Student: What surface does this minibinder cover on its target, a DUF2959 family protein from Verrucomicrobiota?

Target: MKNTLLASLCVLALTGALPVRAQNSESLSIASDQADSMNKLDQLVGRAQKRLEYIMTNLNELTDGDDKNNSFDKFKDNLEDLQSIRDDIKDRVEKVRELQGRRIAAWTKEVSGMNDKEMRKLTNDQIDKAKADFDGLDKQMRDLGGDANDLTGLLLDLKKYFASSFSADSVNAAKERIEGAKKSAREMVSAADALRDTLYKNKKIVKGSATQ

Starting binder: MTIEEKIRDFFNQQGDSDNPALGGPPPSPEEAARQLKDFKEFFRSLSPADQEIFFRVAREERAAYE

Folding the sequences together gives this model.
């Protein structure tokens, strides 16, 4: 076990009797994993933002460009990439939630082993704060996830429409929906920055508690 | 005040606490919902040209976090 040798050295230095292994916090180890997972989520959100920027360019070229077939091909490829990134984001969100639950469970168990009544209260207050910090992040992940589903649905409908009827007339007929999709995509890129800021703040707090 | 300065001020307000050198605390669920609404409303208030400045500033601010 990675902490066994260090724990043994600490016990020998301090008491000469017991390894420190049982005193290493499981909750701190999980917090380290959670911070890493939040970093990975931030990177995925940034990649999704980039794909949305490419999709907006493709939609501009559909309405205003010279080679509409090429623009539609790029739109399809970028939308496929975005869907793959969204699947990865969903998986990462669930991992971040799982690690939060495991971290809090481990921390609560560690607190129940404390004899000092005031130290238990102080630590329970820290646990409550950690729950509240994550609830803010979780709220944004849910709200933005709903908005992302709506935008992806609109983009998929445009793809299906053009797959069945691709012409200058069909592009002109869809112009208002194209402009609406671009507006929604721009707002999504902006709102995703709020999520990335909340991720950074959560990661910083979680990482601070994990480092010794 | 330039539009770029207004956008940077907006990001400061979203991240600020009494101790801005520490990056501010995570938002509560109510504050988190308000932040998303504020981002959308502020962004909608910008011209398309200023929205491009918003995106540039956001990238610069994020790079400073790295």
């Amino acid at each position: 076990m990675k902490n066994t040798l260090l724990a043994s050295l600490c016990v020998l230095a301090l008491t000469g009797a017991l390894p420190v292994r049982a005193q290493n916090s499981e909750s701190l180890s999980i917090a380290s994993d959670q911070a890493d997972s939040m970093n990975k989520l931030d990177q995925l959100v940034g990649r999704a933002q980039k794909r949305l920027e490419y999709i907006m360019t493709n939609l501009n070229e559909l309405t205003d460009g010279d080679d509409k077939n090429n623009s539609f091909d790029k739109f399809k490829d970028n939308l496929e990439d975005l869907q793959s990134i969204r699947d990865d984001i969903k998986d990462r969100v669930e991992k971040v939630r799982e690690l939060q639950g495991r971290r809090i469970a481990a921390w609560t168990k560690e607190v129940s082993g404390m004899n000092d009544k005031e130290m238990r209260k102080l630590t329970n207050d820290q646990i409550d704060k950690a729950k509240a910090d994550f609830d803010g992040l979780d709220k944004q992940m849910r709200d933005l996830g709903g908005d992302a589903n709506d935008l992806t649905g609109l983009l998929l409908d445009l793809k299906k429409y053009f797959a069945s009827s691709f012409s200058a007339d069909s592009v002109n007929a869809a112009k208002e929906r194209i402009e609406g999709a671009k507006k929604s995509a721009r707002e999504m890129v902006s709102a995703a920055d709020a999520l990335r800021d909340t991720l950074y703040k959560n990661k910083k707090i979680v990482k601070g508690s994990a480092t010794q | 005040m330039t539009i770029e300065e207004k956008i940077r001020d907006f990001f400061n307000q979203q991240g600020d606490s009494d101790n801005p050198a520490l990056g501010g605390p995570p938002p509560s669920p109510e504050e988190a919902a308000r932040q998303l609404k504020d981002f959308k409303e502020f962004f909608r208030s910008l011209s398309p040209a200023d929205q491009e400045i918003f995106f540039r500033v956001a990238r610069e601010e994020r790079a400073a976090y790295e």

Tutor: A helical surface rich in charged side chains. A binder loop lies by target D133 and K201, binder helix 2 runs from target G136 to E187, and helix 3 covers target S190, D193 and Y200. All structures and binding effects here are model predictions, with no assay behind them.

Student: True or false: A32P+Q35K+F39L is predicted to favor binding over the starting design.

Tutor: False; it is predicted to disfavor binding strongly, and no reliable pose emerges. Binder A32 and Q35 originally hydrogen-bond to target Q140, while F39 rests on target D193 and A194. Proline may distort helix 2, but any of the replacements could be responsible.

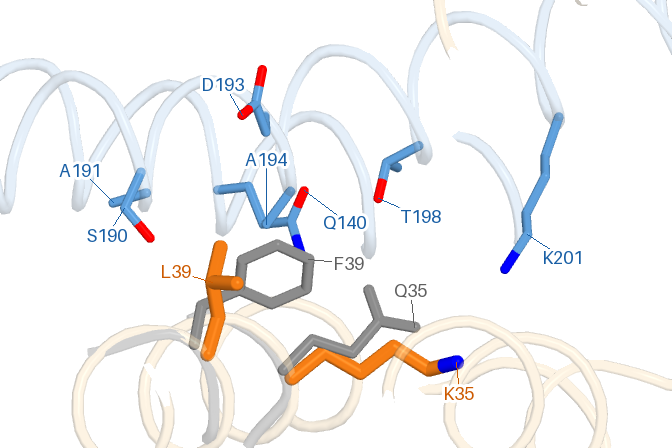
F39L and Q35K overlaid on the earlier pose near target Q140, D193 and A194, with old side chains gray, new ones orange and target residues blue. The close-ups each come from a single predicted structure, whose polar contacts are dashed; some don't hold up in repeat predictions, and the text doesn't count them.

Student: Does predicted binding rise after P27L+F39Y+A58K?

Tutor: Yes, it rises, and this variant becomes the current lead. In helix 2, Y39 stays against target A194 and adds a hydrogen bond to target D197. In helix 3, K58 forms a salt bridge with that same aspartate, beyond alanine's reach. Loop residue L27 only grazes target T198, where proline sat snugly. Pairing with D197 plausibly helps, though no replacement is tested alone.

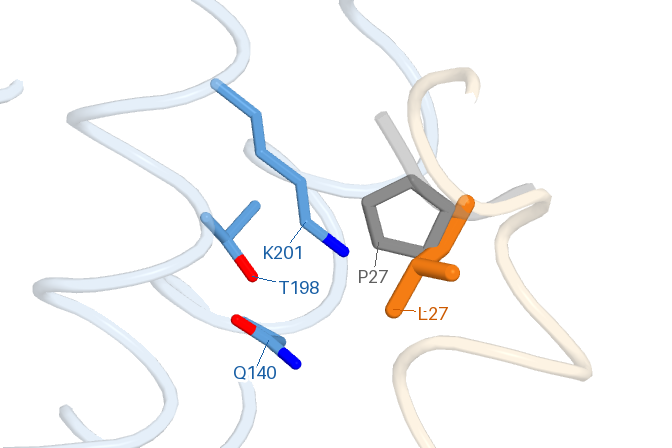
P27L near target Q140, T198 and K201.

Student: Does P26H+P29Q+R62D leave predicted binding unchanged?

Tutor: No, it goes down, and the pose shifts. Binder R62 loses its salt bridges to target D193 and D197, leaving aspartate facing a like charge, a likely penalty. H26 moves from target D133 and I205 to K129 and A132, while Q29 adds a hydrogen bond to target R142.

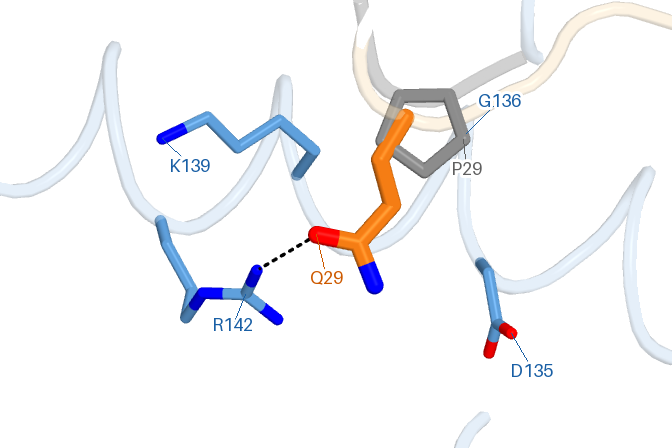
P29Q near target D135, K139 and R142.

Student: Is A32G+F55L+Y65R expected to bind more tightly or more loosely than the current lead?

Tutor: More tightly, so it takes over as the lead. R65 replaces tyrosine's hydrogen bond to target D197 with a salt bridge and still leans on target Y200. G32 gives up packing but keeps its backbone hydrogen bond to target Q140. L55 retains target V189 and S190 but leaves R186. Extra positive charge may suit this acidic patch, although the credit cannot be divided.

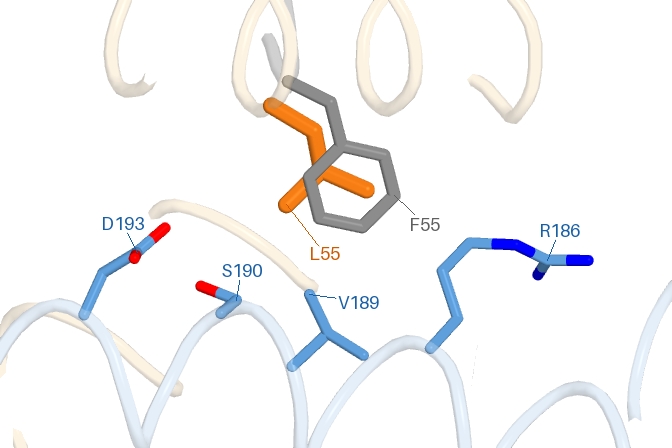
F55L near target R186, V189 and S190.

Student: Is predicted binding diminished in F43L+F54Y+R59M?

Tutor: Yes, greatly, and the pose moves. The smaller L43 no longer reaches target S190, and neutral M59 cannot keep arginine's salt bridge with target E53. Y54 gains a hydrogen bond to target S190, but that apparently does not compensate.

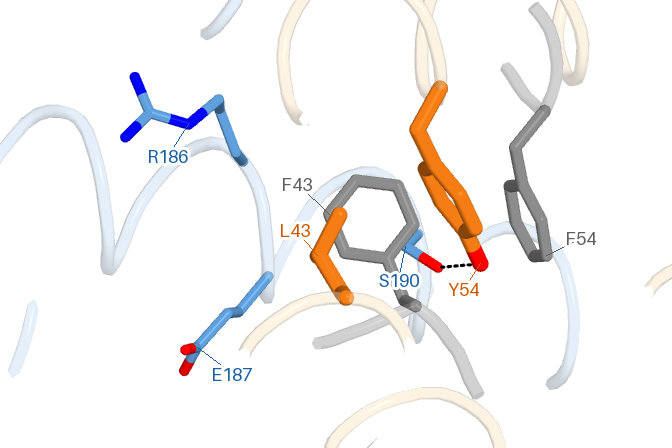
F43L and F54Y near target R186, E187 and S190.

Student: True or false: the model favors P26L+Y39E+K58L over the current lead for binding.

Tutor: False; it strongly disfavors it and finds no dependable pose. Binder P26 touches target A132 in the lead, while Y39 and K58 both engage target D197. Removing those two partners and putting glutamate near the aspartate probably costs a lot.

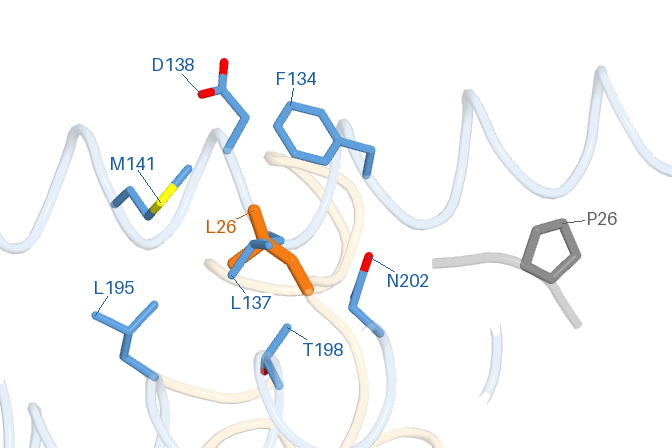
P26L overlaid on the earlier pose near target F134, T198 and N202.

Student: Does modelled binding rise after G15A+P29Q+L55N?

Tutor: No, it falls sharply, with no trustworthy pose. In the lead, binder G15 brushes target K201, P29 rests against target D135 and K139, and L55 covers target V189 and S190. Polar asparagine may cover valine poorly, and alanine may restrict the loop.

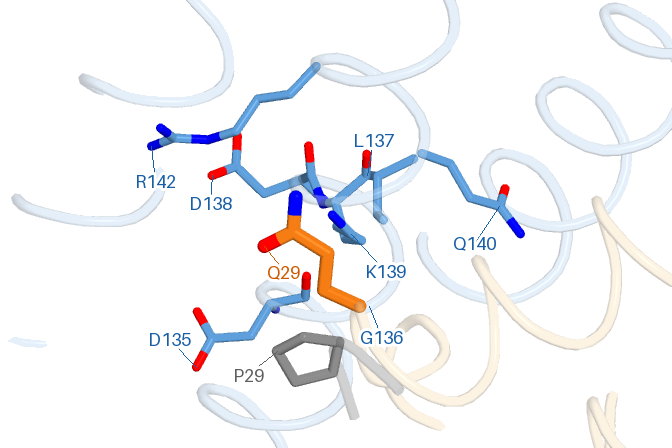
P29Q overlaid on the earlier pose near target D135, K139 and R142.

Student: Does E52D leave computed binding unchanged?

Tutor: No, it goes up, making this the current lead. Neither side chain at this helix 3 position holds a steady target contact. Elsewhere, binder G15 gains a backbone hydrogen bond to target K201 and P25 settles against target D133 and K201, while other contacts disappear. The contacts offer no direct explanation.

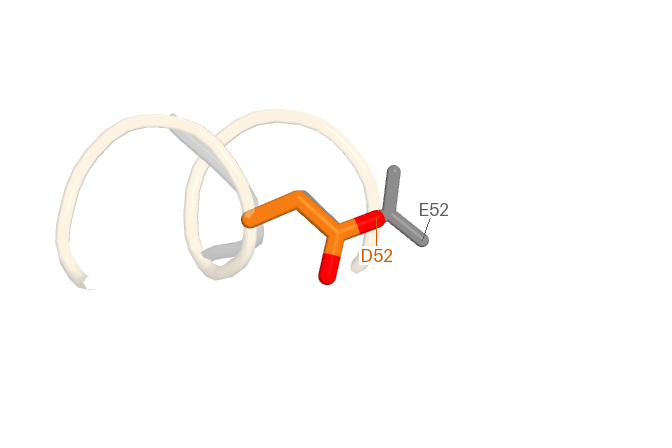
E52D, with no target residue close enough to draw.

Student: Should N19M+S28Y+F43Y bind more tightly or more loosely, according to the model?

Tutor: Much more loosely, and its placement is uncertain. In the lead, binder N19 has no steady partner, S28 skims target A132, D135 and G136, and F43 lies on target R186, E187 and S190. A bulky tyrosine at 28 might crowd the loop, but the cause is unresolved.

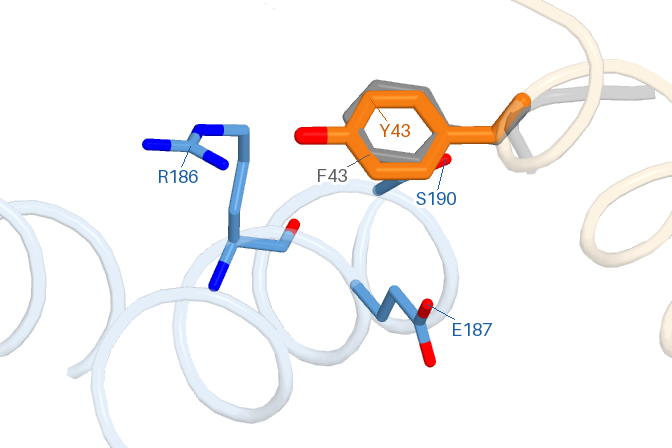
F43Y overlaid on the earlier pose near target R186, E187 and S190.

Student: Is predicted binding diminished in N19D+G32A+F43Y?

Tutor: Yes, it is. Yet Y43 keeps the ring's packing and adds a hydrogen bond to target R186, A32 regains packing on target G136 and Q140, and D19 remains without a steady partner. Binder P25 does lose its hold on the target. Added local contacts need not improve the whole interface.

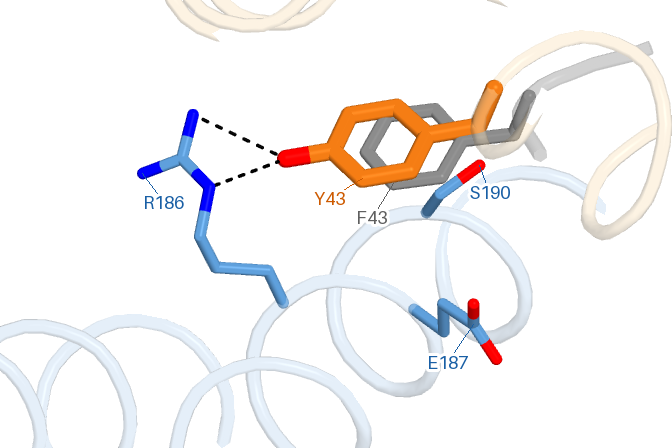
F43Y near target R186, E187 and S190.

Student: True or false: E66Q is expected to favor binding relative to the current lead.

Tutor: False; it is expected to disfavor binding. The binder's last residue has no lasting target contact in either form. The distant contacts of binder G15 and P25 with target K201 vanish, but why removing this charge matters is unclear.

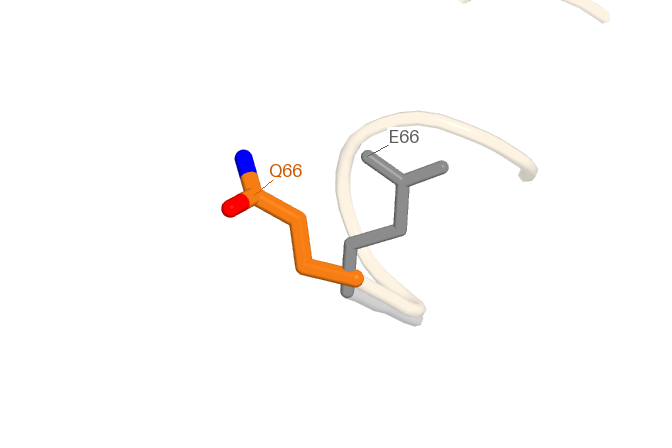
E66Q, with no target residue close enough to draw.

Student: Does predicted binding rise after P20E+A33G+L36M?

Tutor: No, it drops steeply. In helix 2, G33 loosens alanine's contact with target K139, and M36 trades target L144 for A191 and A194. Loop position 20 has no steady contact either way, while binder P25 again comes away. Losing the leucine pairing or destabilizing the helix with glycine could contribute.

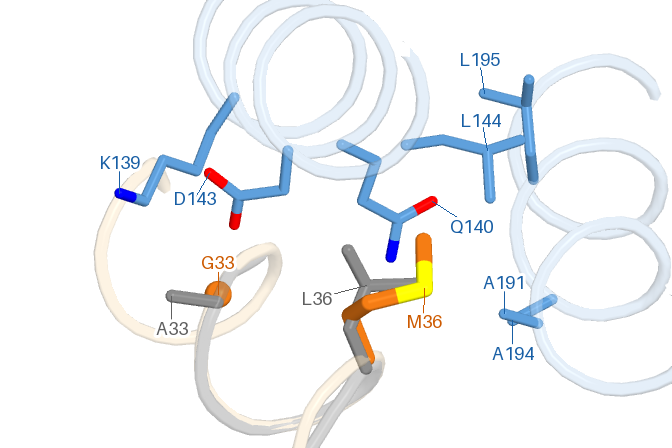
L36M and A33G near target K139, L144, A191 and A194.

Student: Does P26Q+P29Y+F43D leave modelled binding unchanged?

Tutor: No, it goes far down, with no convincing pose. The lead's P26 sits on target G136 and T198, and its P29 on target D135 and K139. Both prolines go, and aspartate replaces the F43 ring beside target E187, plausibly exchanging packing for repulsion.

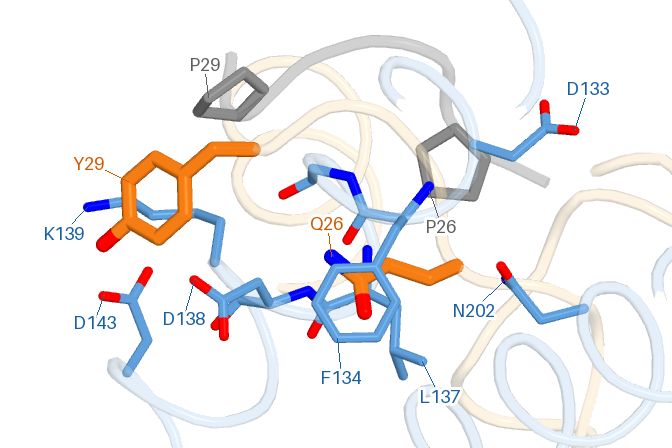
P29Y and P26Q overlaid on the earlier pose near target D133, D135 and K139.

Student: Is L27P+F43Y+R62L predicted to bind more tightly or more loosely?

Tutor: Far more loosely, and the model cannot place it reliably. Binder L27 touches target D133 in the lead, and the F43 ring is altered again. Leucine at 62 cannot form arginine's salt bridges with target D193 and D197, which likely contributes.

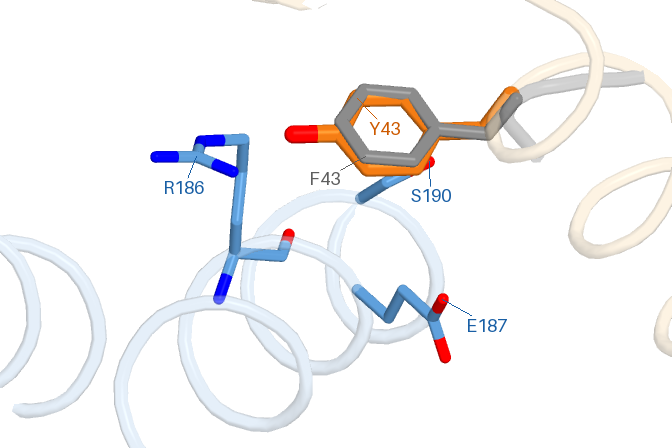
F43Y overlaid on the earlier pose near target R186, E187 and S190.

Student: Is computed binding diminished in R62K?

Tutor: Yes, it is diminished. Lysine keeps the salt bridge to target D193 but loses the one to D197 and the packing against target R196; the binder's loop contacts also rearrange. This lone replacement suggests that charge is not enough: arginine's broad guanidinium group can span both aspartates.

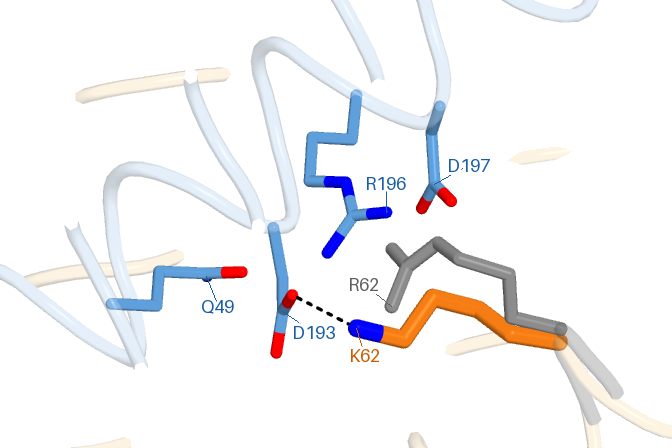
R62K near target D193, R196 and D197.

Student: Which design comes out best overall?

Tutor: The one carrying P27L+F39Y+A58K, A32G+F55L+Y65R and E52D. It has a confidently modelled interface and is predicted to bind far better than the start.

Final binder: MTIEEKIRDFFNQQGDSDNPALGGPPLSPEEGARQLKDYKEFFRSLSPADQDIFLRVKREERAARE

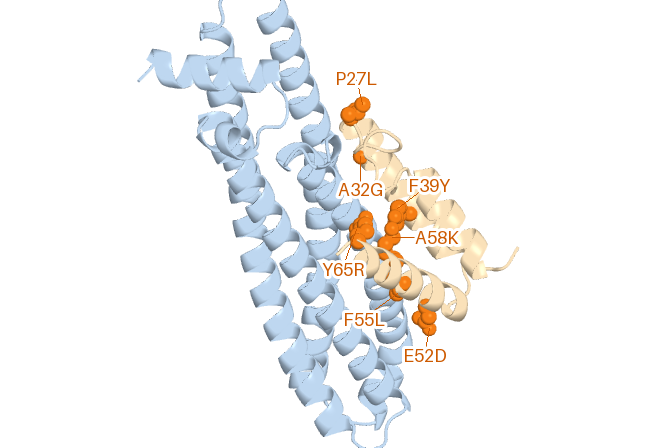
The final complex, with the target pale blue, the binder pale orange and side chains differing from the start as orange spheres.

Student: So what does this target want from a binder?

Tutor: The predictions favor positive charges and hydrogen-bond donors around target D193 and D197: binder Y39, K58, R65 and, with the clearest evidence, arginine at 62. Further salt bridges join binder K40, R44 and R59 to target D147, E187 and E53, respectively.

They also favor nonpolar packing, with binder L36 on target L144, L55 on target V189, and F43 across target R186, E187 and S190. Binder G32 and Q35 hydrogen-bond to target Q140, while P25, P26 and P29 fit against the neighboring surface. Every variant replacing F43, P26 or P29 fares worse, though always with other replacements present.

The predictions argue against acidic or nonpolar replacements facing the two aspartates, and against assuming that positions without contacts, such as binder 52 and 66, are free to change.